The starting design is a nanobody that lies against its target, a Rad60/SUMO-like domain containing protein from Cannabaceae, mainly by pairing CDR3 with a target strand. Every structure and binding outcome here comes from computation, and none has been measured.

Target sequence: MDSNSNKRKSMEVAPGDDNDQDDDDGIPTLGITVLSQGTATSETYFQIKINCPLFKLLKTFCRHQNVDYKTMQFLYNGKRIHPKQTPKSLNMKDGDQIDAISHIDGGGAF

Starting nanobody: EVQLVESGGGVVQPGRSLRLSCAASGFEFSGSSMHWVRQAPGKGLEWIGNIDSSKDTDYNPSLKSLVTISRDDSTNTLYLQMNSLRAEDTAIYYCARETWLPSGDVTILDSWGKGTLVTVSS

Modelled complex:
């Protein structure tokens, strides 16, 4: 019987019970919600490793929502997320939110 | 149609234990990774932990001493055992299914139950 499928960990305090043969994924994960700001407001919950580029999460979100990444803007605390930034580099915490906003507002009136 | 139905919630005194169940249908439960997530009143979602198809578990480190996740693939049922409950454990508890196309680094929980309320109160 295999025992090495622990896939996610927090980056906080080390686990209390050890004996963790967690060889493949000693990297902590965070839960992050992407809040969609469109005609249909939605929340999509993700787990992501703290060292993973957020582009992977954002691309997965776009595929899940069937939208083109290029049509979207993603914000964390009001600031645009650069694709190579990681949850760790942004000092994100478990339960944090990313705002997903459509870039369809163009055309200058007037 | 994926269905997840949580049960076992209720009012419980601090220091007591409670076991929640999640009845699953409409998908191959035995091949799926399953999660528990909770939401306290006025708070965001807090991940509790998961159990994969090989019954290996992973937990939120802040909760790991208090919770145990298990599964019974013969009855398509997911369980959450909670011990030494505190008032701060008052929340709606959800079970959720992980997307069967995992990216390894990024995971989506794509199907959620309606939740079961646990109130820890004297």
């Amino acid at each position: 019987m295999d025992s090495n499928s622990n896939k996610r960990k927090s980056m906080e305090v080390a686990p209390g019970d050890d004996n963790d043969q967690d060889d493949d994924d000693g990297i902590p994960t965070l839960g992050i919600t992407v809040l969609s700001q469109g005609t249909a407001t939605s929340e999509t919950y993700f787990q992501i490793k703290i060292n993973c580029p957020l582009f992977k999460l954002l691309k997965t979100f776009c595929r899940h929502q069937n939208v083109d990444y290029k049509t979207m803007q993603f914000l964390y605390n009001g600031k645009r997320i650069h694709p190579k930034q990681t949850p760790k580099s942004l000092n994100m915490k478990d339960g944090d939110q990313i705002d997903a906003i459509s870039h369809i507002d163009g055309g200058g009136a007037f | 149609e994926v269905q997840l139905v949580e049960s076992g919630g209720g009012v419980v005194q601090p220091g007591r234990s409670l076991r929640l169940s999640c009845a699953a249908s409409g998908f191959e439960f035995s091949g799926s990774s399953m999660h528990w997530v909770r939401q306290a009143p006025g708070k965001g979602l807090e991940w509790i932990g998961n159990i994969d198809s090989s019954k290996d578990t992973d937990y939120n480190p802040s909760l790991k001493s208090l919770v145990t996740i298990s599964r019974d693939d013969s009855t398509n049922t997911l369980y959450l055992q909670m011990n030494s409950l505190r008032a701060e454990d008052t929340a709606i508890y959800y079970c959720a299914r992980e997307t069967w196309l995992p990216s390894g680094d990024v995971t989506i929980l794509d199907s959620w139950g309606k939740g079961t309320l646990v109130t820890v109160s004297s």

Numbering is sequential along each chain, with no antibody scheme. Binder Asp105, Thr107 and Leu109 form backbone hydrogen bonds with target Lys49, Gln47 and Tyr45, respectively. Between them, binder Val106 and Ile108 sit against target Phe46 and the neighboring helix, where Lys56 forms a salt bridge with binder Asp105. The framework covers target Tyr45 and Gln47, and CDR2 reaches target Asn6. All changes below are in the binder.

Changing glutamate 98 to glutamine and leucine 109 to serine, both in CDR3, greatly reduces predicted binding. The complex can no longer be modelled reliably. Glu98 has no stable contact to lose, whereas Leu109 rests on target Tyr45. Putting a small polar group against that ring is the likelier cause, though neither change is tested alone.

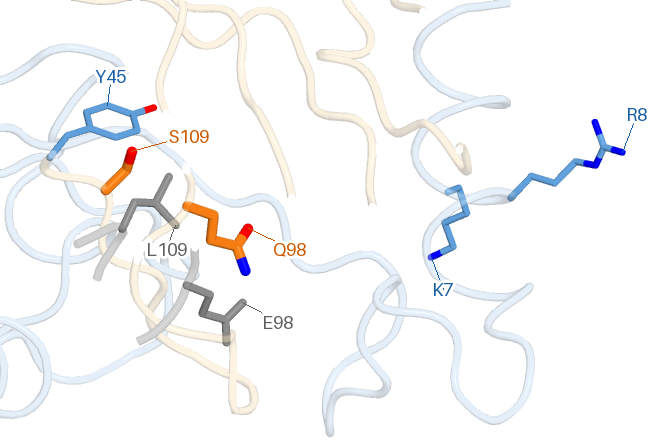
Leucine 109 to serine and glutamate 98 to glutamine, with old side chains gray, new ones orange, and target Lys7, Arg8 and Tyr45 blue. Each close-up shows one of several predicted models, with close polar atoms joined by dashes; the discussion ignores those that don't recur across predictions.

Leucine 101 to histidine leaves predicted binding essentially unchanged. The pose moves, but neither side chain holds the target from this CDR3 position, so leucine stays.

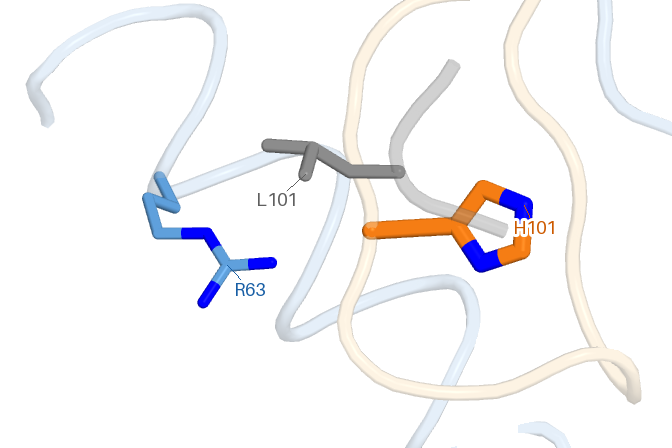
Leucine 101 to histidine, with target Arg63.

In CDR2, aspartate 56 to asparagine is expected to make little difference. Aspartate only grazes target Asn6, and its neutral counterpart finds no lasting partner. The starting nanobody remains the working design.

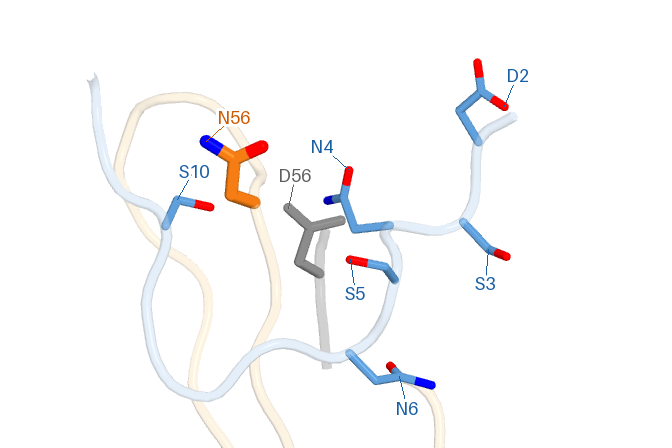
Aspartate 56 to asparagine, with target Asp2 through Asn6.

Aspartate 58 to arginine with threonine 107 to tryptophan is expected to help, and this variant becomes the working design. The binder repositions, and residue 58 trades target Asn6 for contact with Asp22 and a hydrogen bond to Thr29. Trp107 keeps the backbone bond to target Gln47 while spreading over Thr29, Gln47 and Lys49. A broad ring plausibly covers the strand surface better, and a positive charge suits the acidic loop, but the credit cannot be divided.

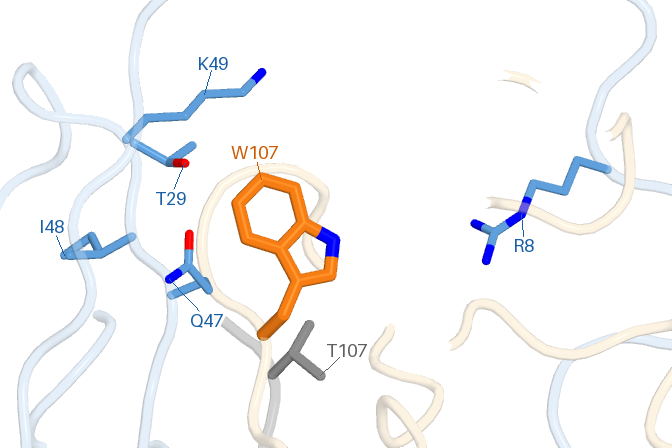
Threonine 107 to tryptophan, with target Thr29, Gln47, Ile48 and Lys49.

Leucine 109 to isoleucine is expected to hurt badly and is dropped. Both the backbone bond and the packing with target Tyr45 survive, so these contacts do not explain the loss. The pose does move, and branching nearer the backbone may fit poorly in this particular design.

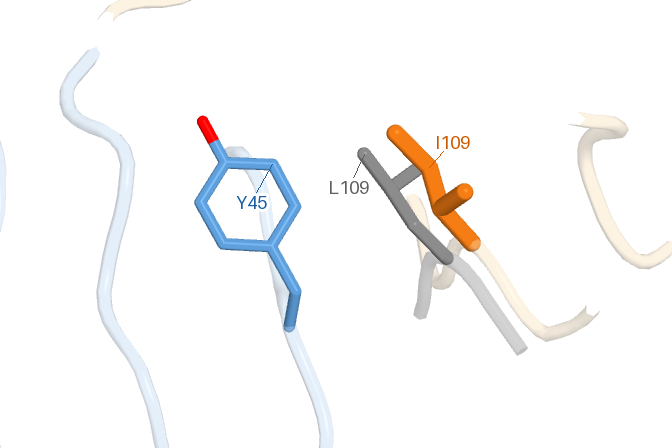
Leucine 109 to isoleucine, with target Tyr45.

Tried on the updated design, leucine 101 to histidine again leaves predicted binding about level. Leu101 now leans on target Thr60 in the helix, and histidine gives this up as the binder shifts, suggesting the contact is worth little. Leucine is retained.

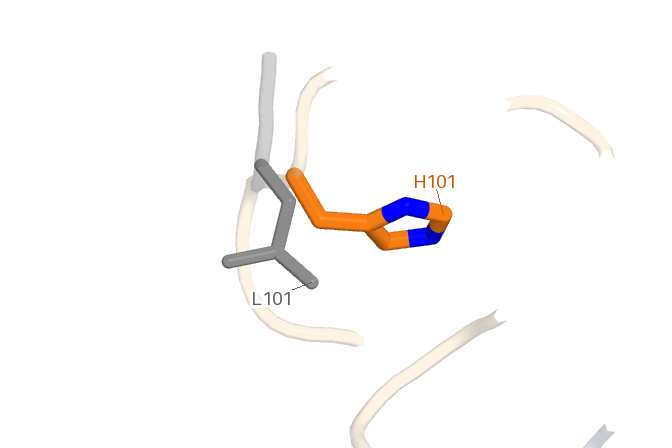
Leucine 101 to histidine, with the old binder overlaid on the new pose and no target residue close enough to draw.

With aspartate 56 to arginine and proline 102 to serine, predicted binding is improved, and both carry forward. Asp56 sits near the like charge of target Asp23, while Arg56 lies against Asp22. Position 102 has no stable contact either way, but in the new pose binder Leu101 meets target Arg63 and His64. Relief of repulsion, a more flexible CDR3 or both could be responsible.

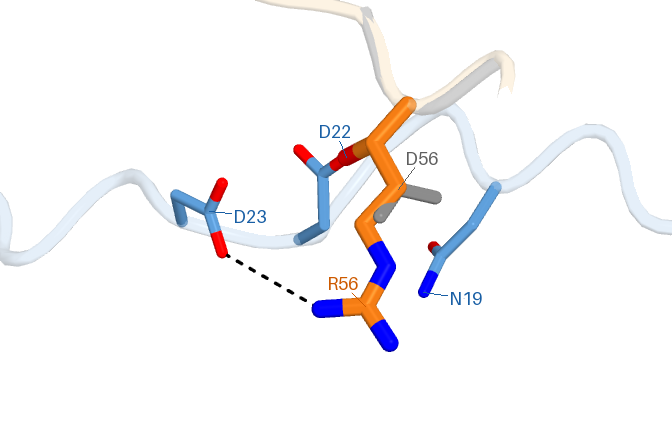
Aspartate 56 to arginine, with target Asn19, Asp22 and Asp23 and the old binder overlaid on the new pose.

Threonine 99 to serine is expected to help and joins the working design. Threonine just brushes target His64, and serine has no persistent contact. As the binder resettles, its Ile108 gains packing against target Thr60, while its Arg56 leaves Asp22. The benefit looks indirect: removing a methyl group may let CDR3 sit better against the helix.

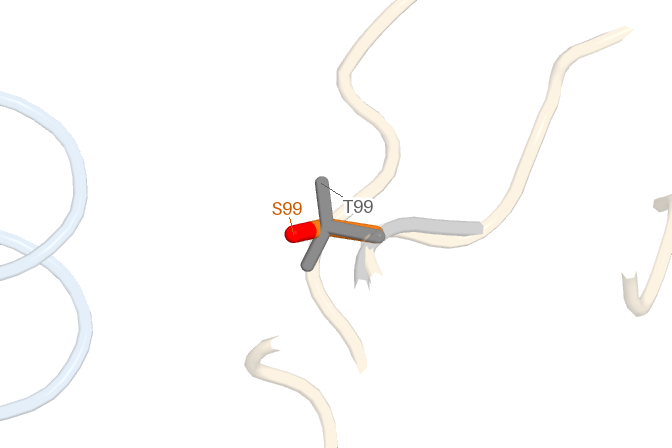
Threonine 99 to serine, with the old binder overlaid on the new pose and no target residue close enough to draw.

Lysine 55 to valine plus arginine 56 to lysine has no clear effect on predicted binding and is not kept. Position 55 stays unengaged, and position 56 exchanges its contact with target Asn19 for glancing ones with Gln21 and Asp22.

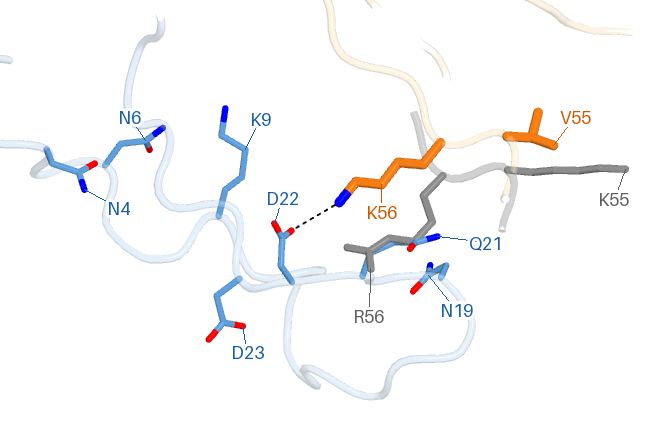
Lysine 55 to valine and arginine 56 to lysine, with target Asn19, Gln21, Asp22 and Asp23.

Changing arginine 58 to leucine and leucine 101 to lysine sharply reduces predicted binding, so the working design stands. Leu58 keeps contact with target Asp24 and adds Asp23, but offers these acids no countercharge. Lys101 stays on target His64 and makes a backbone hydrogen bond to Arg63, while bringing a like charge near it. Binder Val106 gains target Thr60, but binder Gly104, Trp107 and Ile108 lose their holds on Lys49, Ile48 and Thr60, respectively. Either change could be unsettling CDR3.

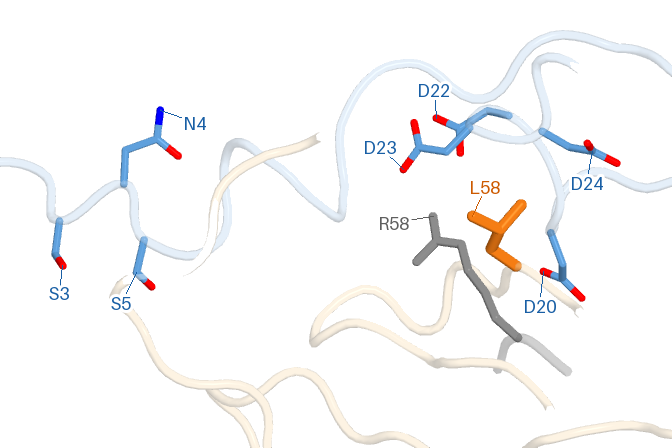
Arginine 58 to leucine, with target Asp22, Asp23 and Asp24.

Arginine 56 to asparagine is expected to neither help nor hurt. The contact with target Asn19 disappears at no evident cost, so a positive charge seems optional here, although arginine stays.

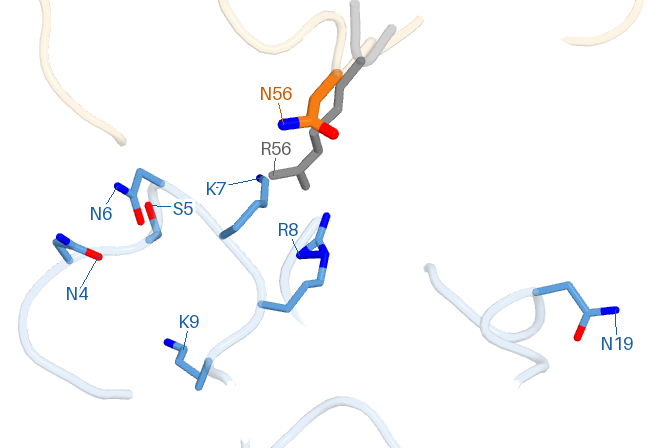
Arginine 56 to asparagine, with target Asn4 through Lys9 and Asn19.

With glycine 104 to histidine, predicted binding is about the same, and glycine remains. Both make a backbone hydrogen bond to target Lys49, an interaction that needs no binder side chain.

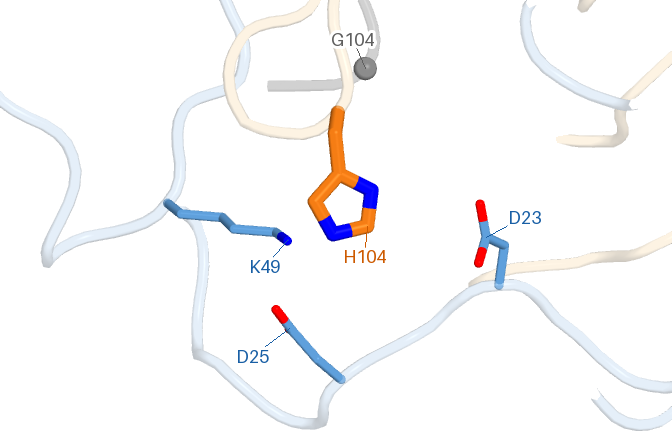
Glycine 104 to histidine, with target Asp23, Asp25 and Lys49.

Threonine 57 to tyrosine leaves predicted binding effectively unchanged and is not adopted. Where threonine skims target Asp22, tyrosine lies on Asp20 and Gln21 and pairs its backbone with Gln21 and Asp23. Binder Arg56 and Arg58 also reach target Asp23, but binder Asp52 comes close to that same acid. Repulsion, or the cost of ordering a loop, may cancel the added contacts.

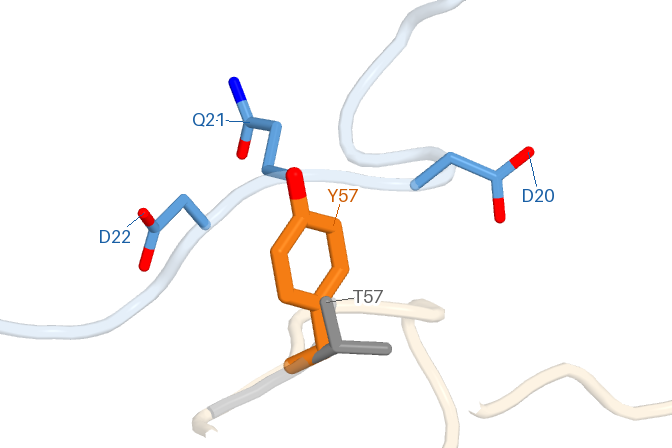
Threonine 57 to tyrosine, with target Asp20, Gln21 and Asp22 and the old binder overlaid on the new pose.

Arginine 56 to lysine with tyrosine 59 to phenylalanine is predicted to be roughly neutral. Lys56 swaps target Asn19 for a salt bridge with Asp23, and neither ring at 59 engages the target. Salt bridges often add little when water competes for the charges, which may apply here. Neither change is kept.

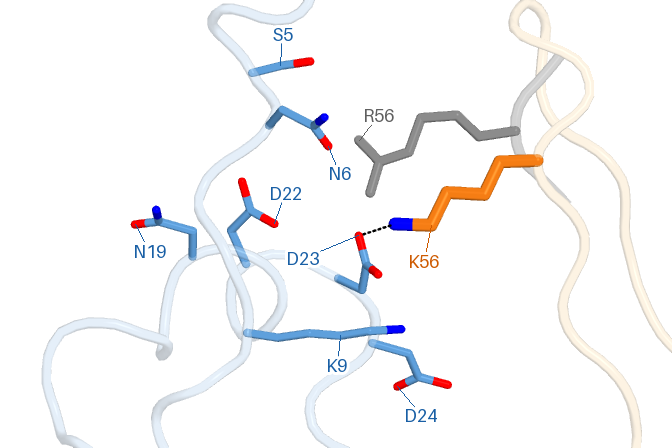
Arginine 56 to lysine, with target Asn19, Asp22, Asp23 and Asp24.

Pairing arginine 56 to asparagine with glycine 104 to proline hardly alters predicted binding, and the working design stays. Position 56 lets go of target Asn19, Pro104 loses the hydrogen bond to target Lys49, and binder Trp107 lifts off Ile48 and Lys49. Those contacts appear dispensable in this pose.

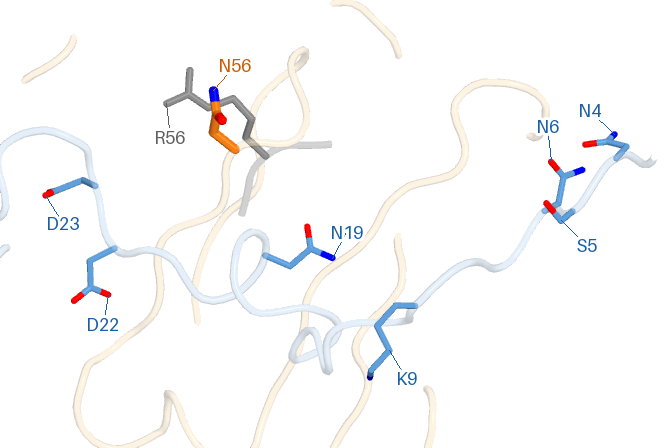
Arginine 56 to asparagine, with target Asn19, Asp22 and Asp23.

Arginine 58 to glutamine with leucine 109 to isoleucine leaves predicted binding about unchanged and is not carried forward. Gln58 gives up target Asp24 and only grazes Asp23, while binder Trp107 again loses Ile48 and Lys49. Ile109 preserves the backbone bond and packing with target Tyr45. Its earlier penalty therefore seems to depend on the surrounding design, in a way the contacts do not reveal.

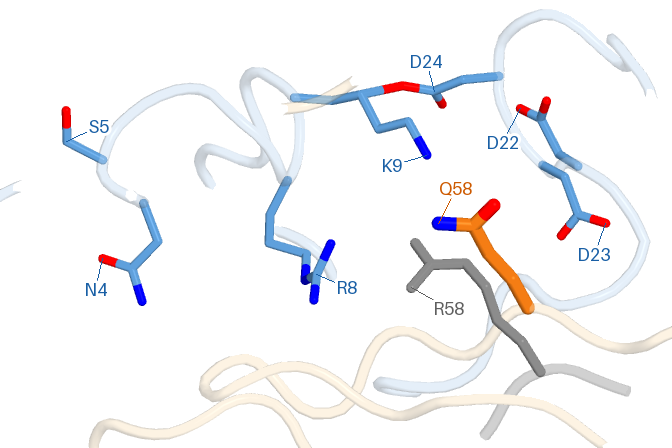
Arginine 58 to glutamine, with target Asp22, Asp23 and Asp24.

The best design overall carries Arg56, Arg58, Ser99, Ser102 and Trp107. Its predicted binding is greatly improved over the start, and its interface is modelled with confidence.

Final nanobody: EVQLVESGGGVVQPGRSLRLSCAASGFEFSGSSMHWVRQAPGKGLEWIGNIDSSKRTRYNPSLKSLVTISRDDSTNTLYLQMNSLRAEDTAIYYCARESWLSSGDVWILDSWGKGTLVTVSS

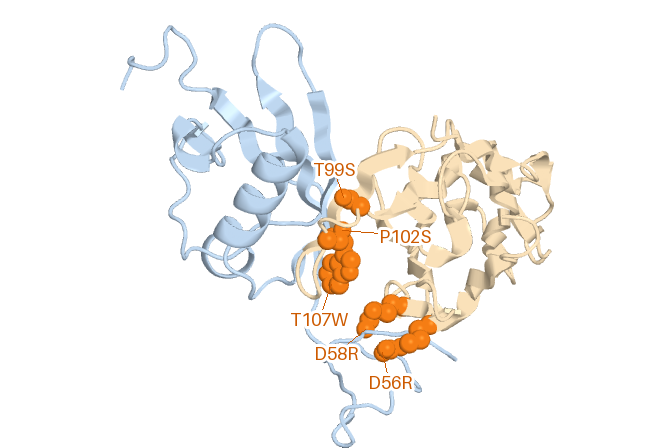
The whole final complex, with the target pale blue, the binder pale orange and side chains that differ from the start as orange spheres.

For this target, the predictions favor a CDR3 whose backbone at 105, 107 and 109 pairs with the target strand from Tyr45 to Lys49. Along it, they favor an acid at 105 for target Lys49 and Lys56, and aliphatic residues at 106 and 108 for target Phe46 and the helix. Tryptophan suits 107, though its gain comes jointly with Arg58. Leucine is the safest choice at 109, joining framework Leu45 and Trp112 on target Tyr45, while framework Trp47 covers target Gln47. At binder position 99, serine is preferred to threonine.

Facing the target's acidic loop, the predictions favor positive or neutral polar residues at binder positions 56 and 58, and further contacts there bring no clear gain. They argue against keeping aspartates at both, against combining Leu58 with Lys101, and against combining Gln98 with Ser109.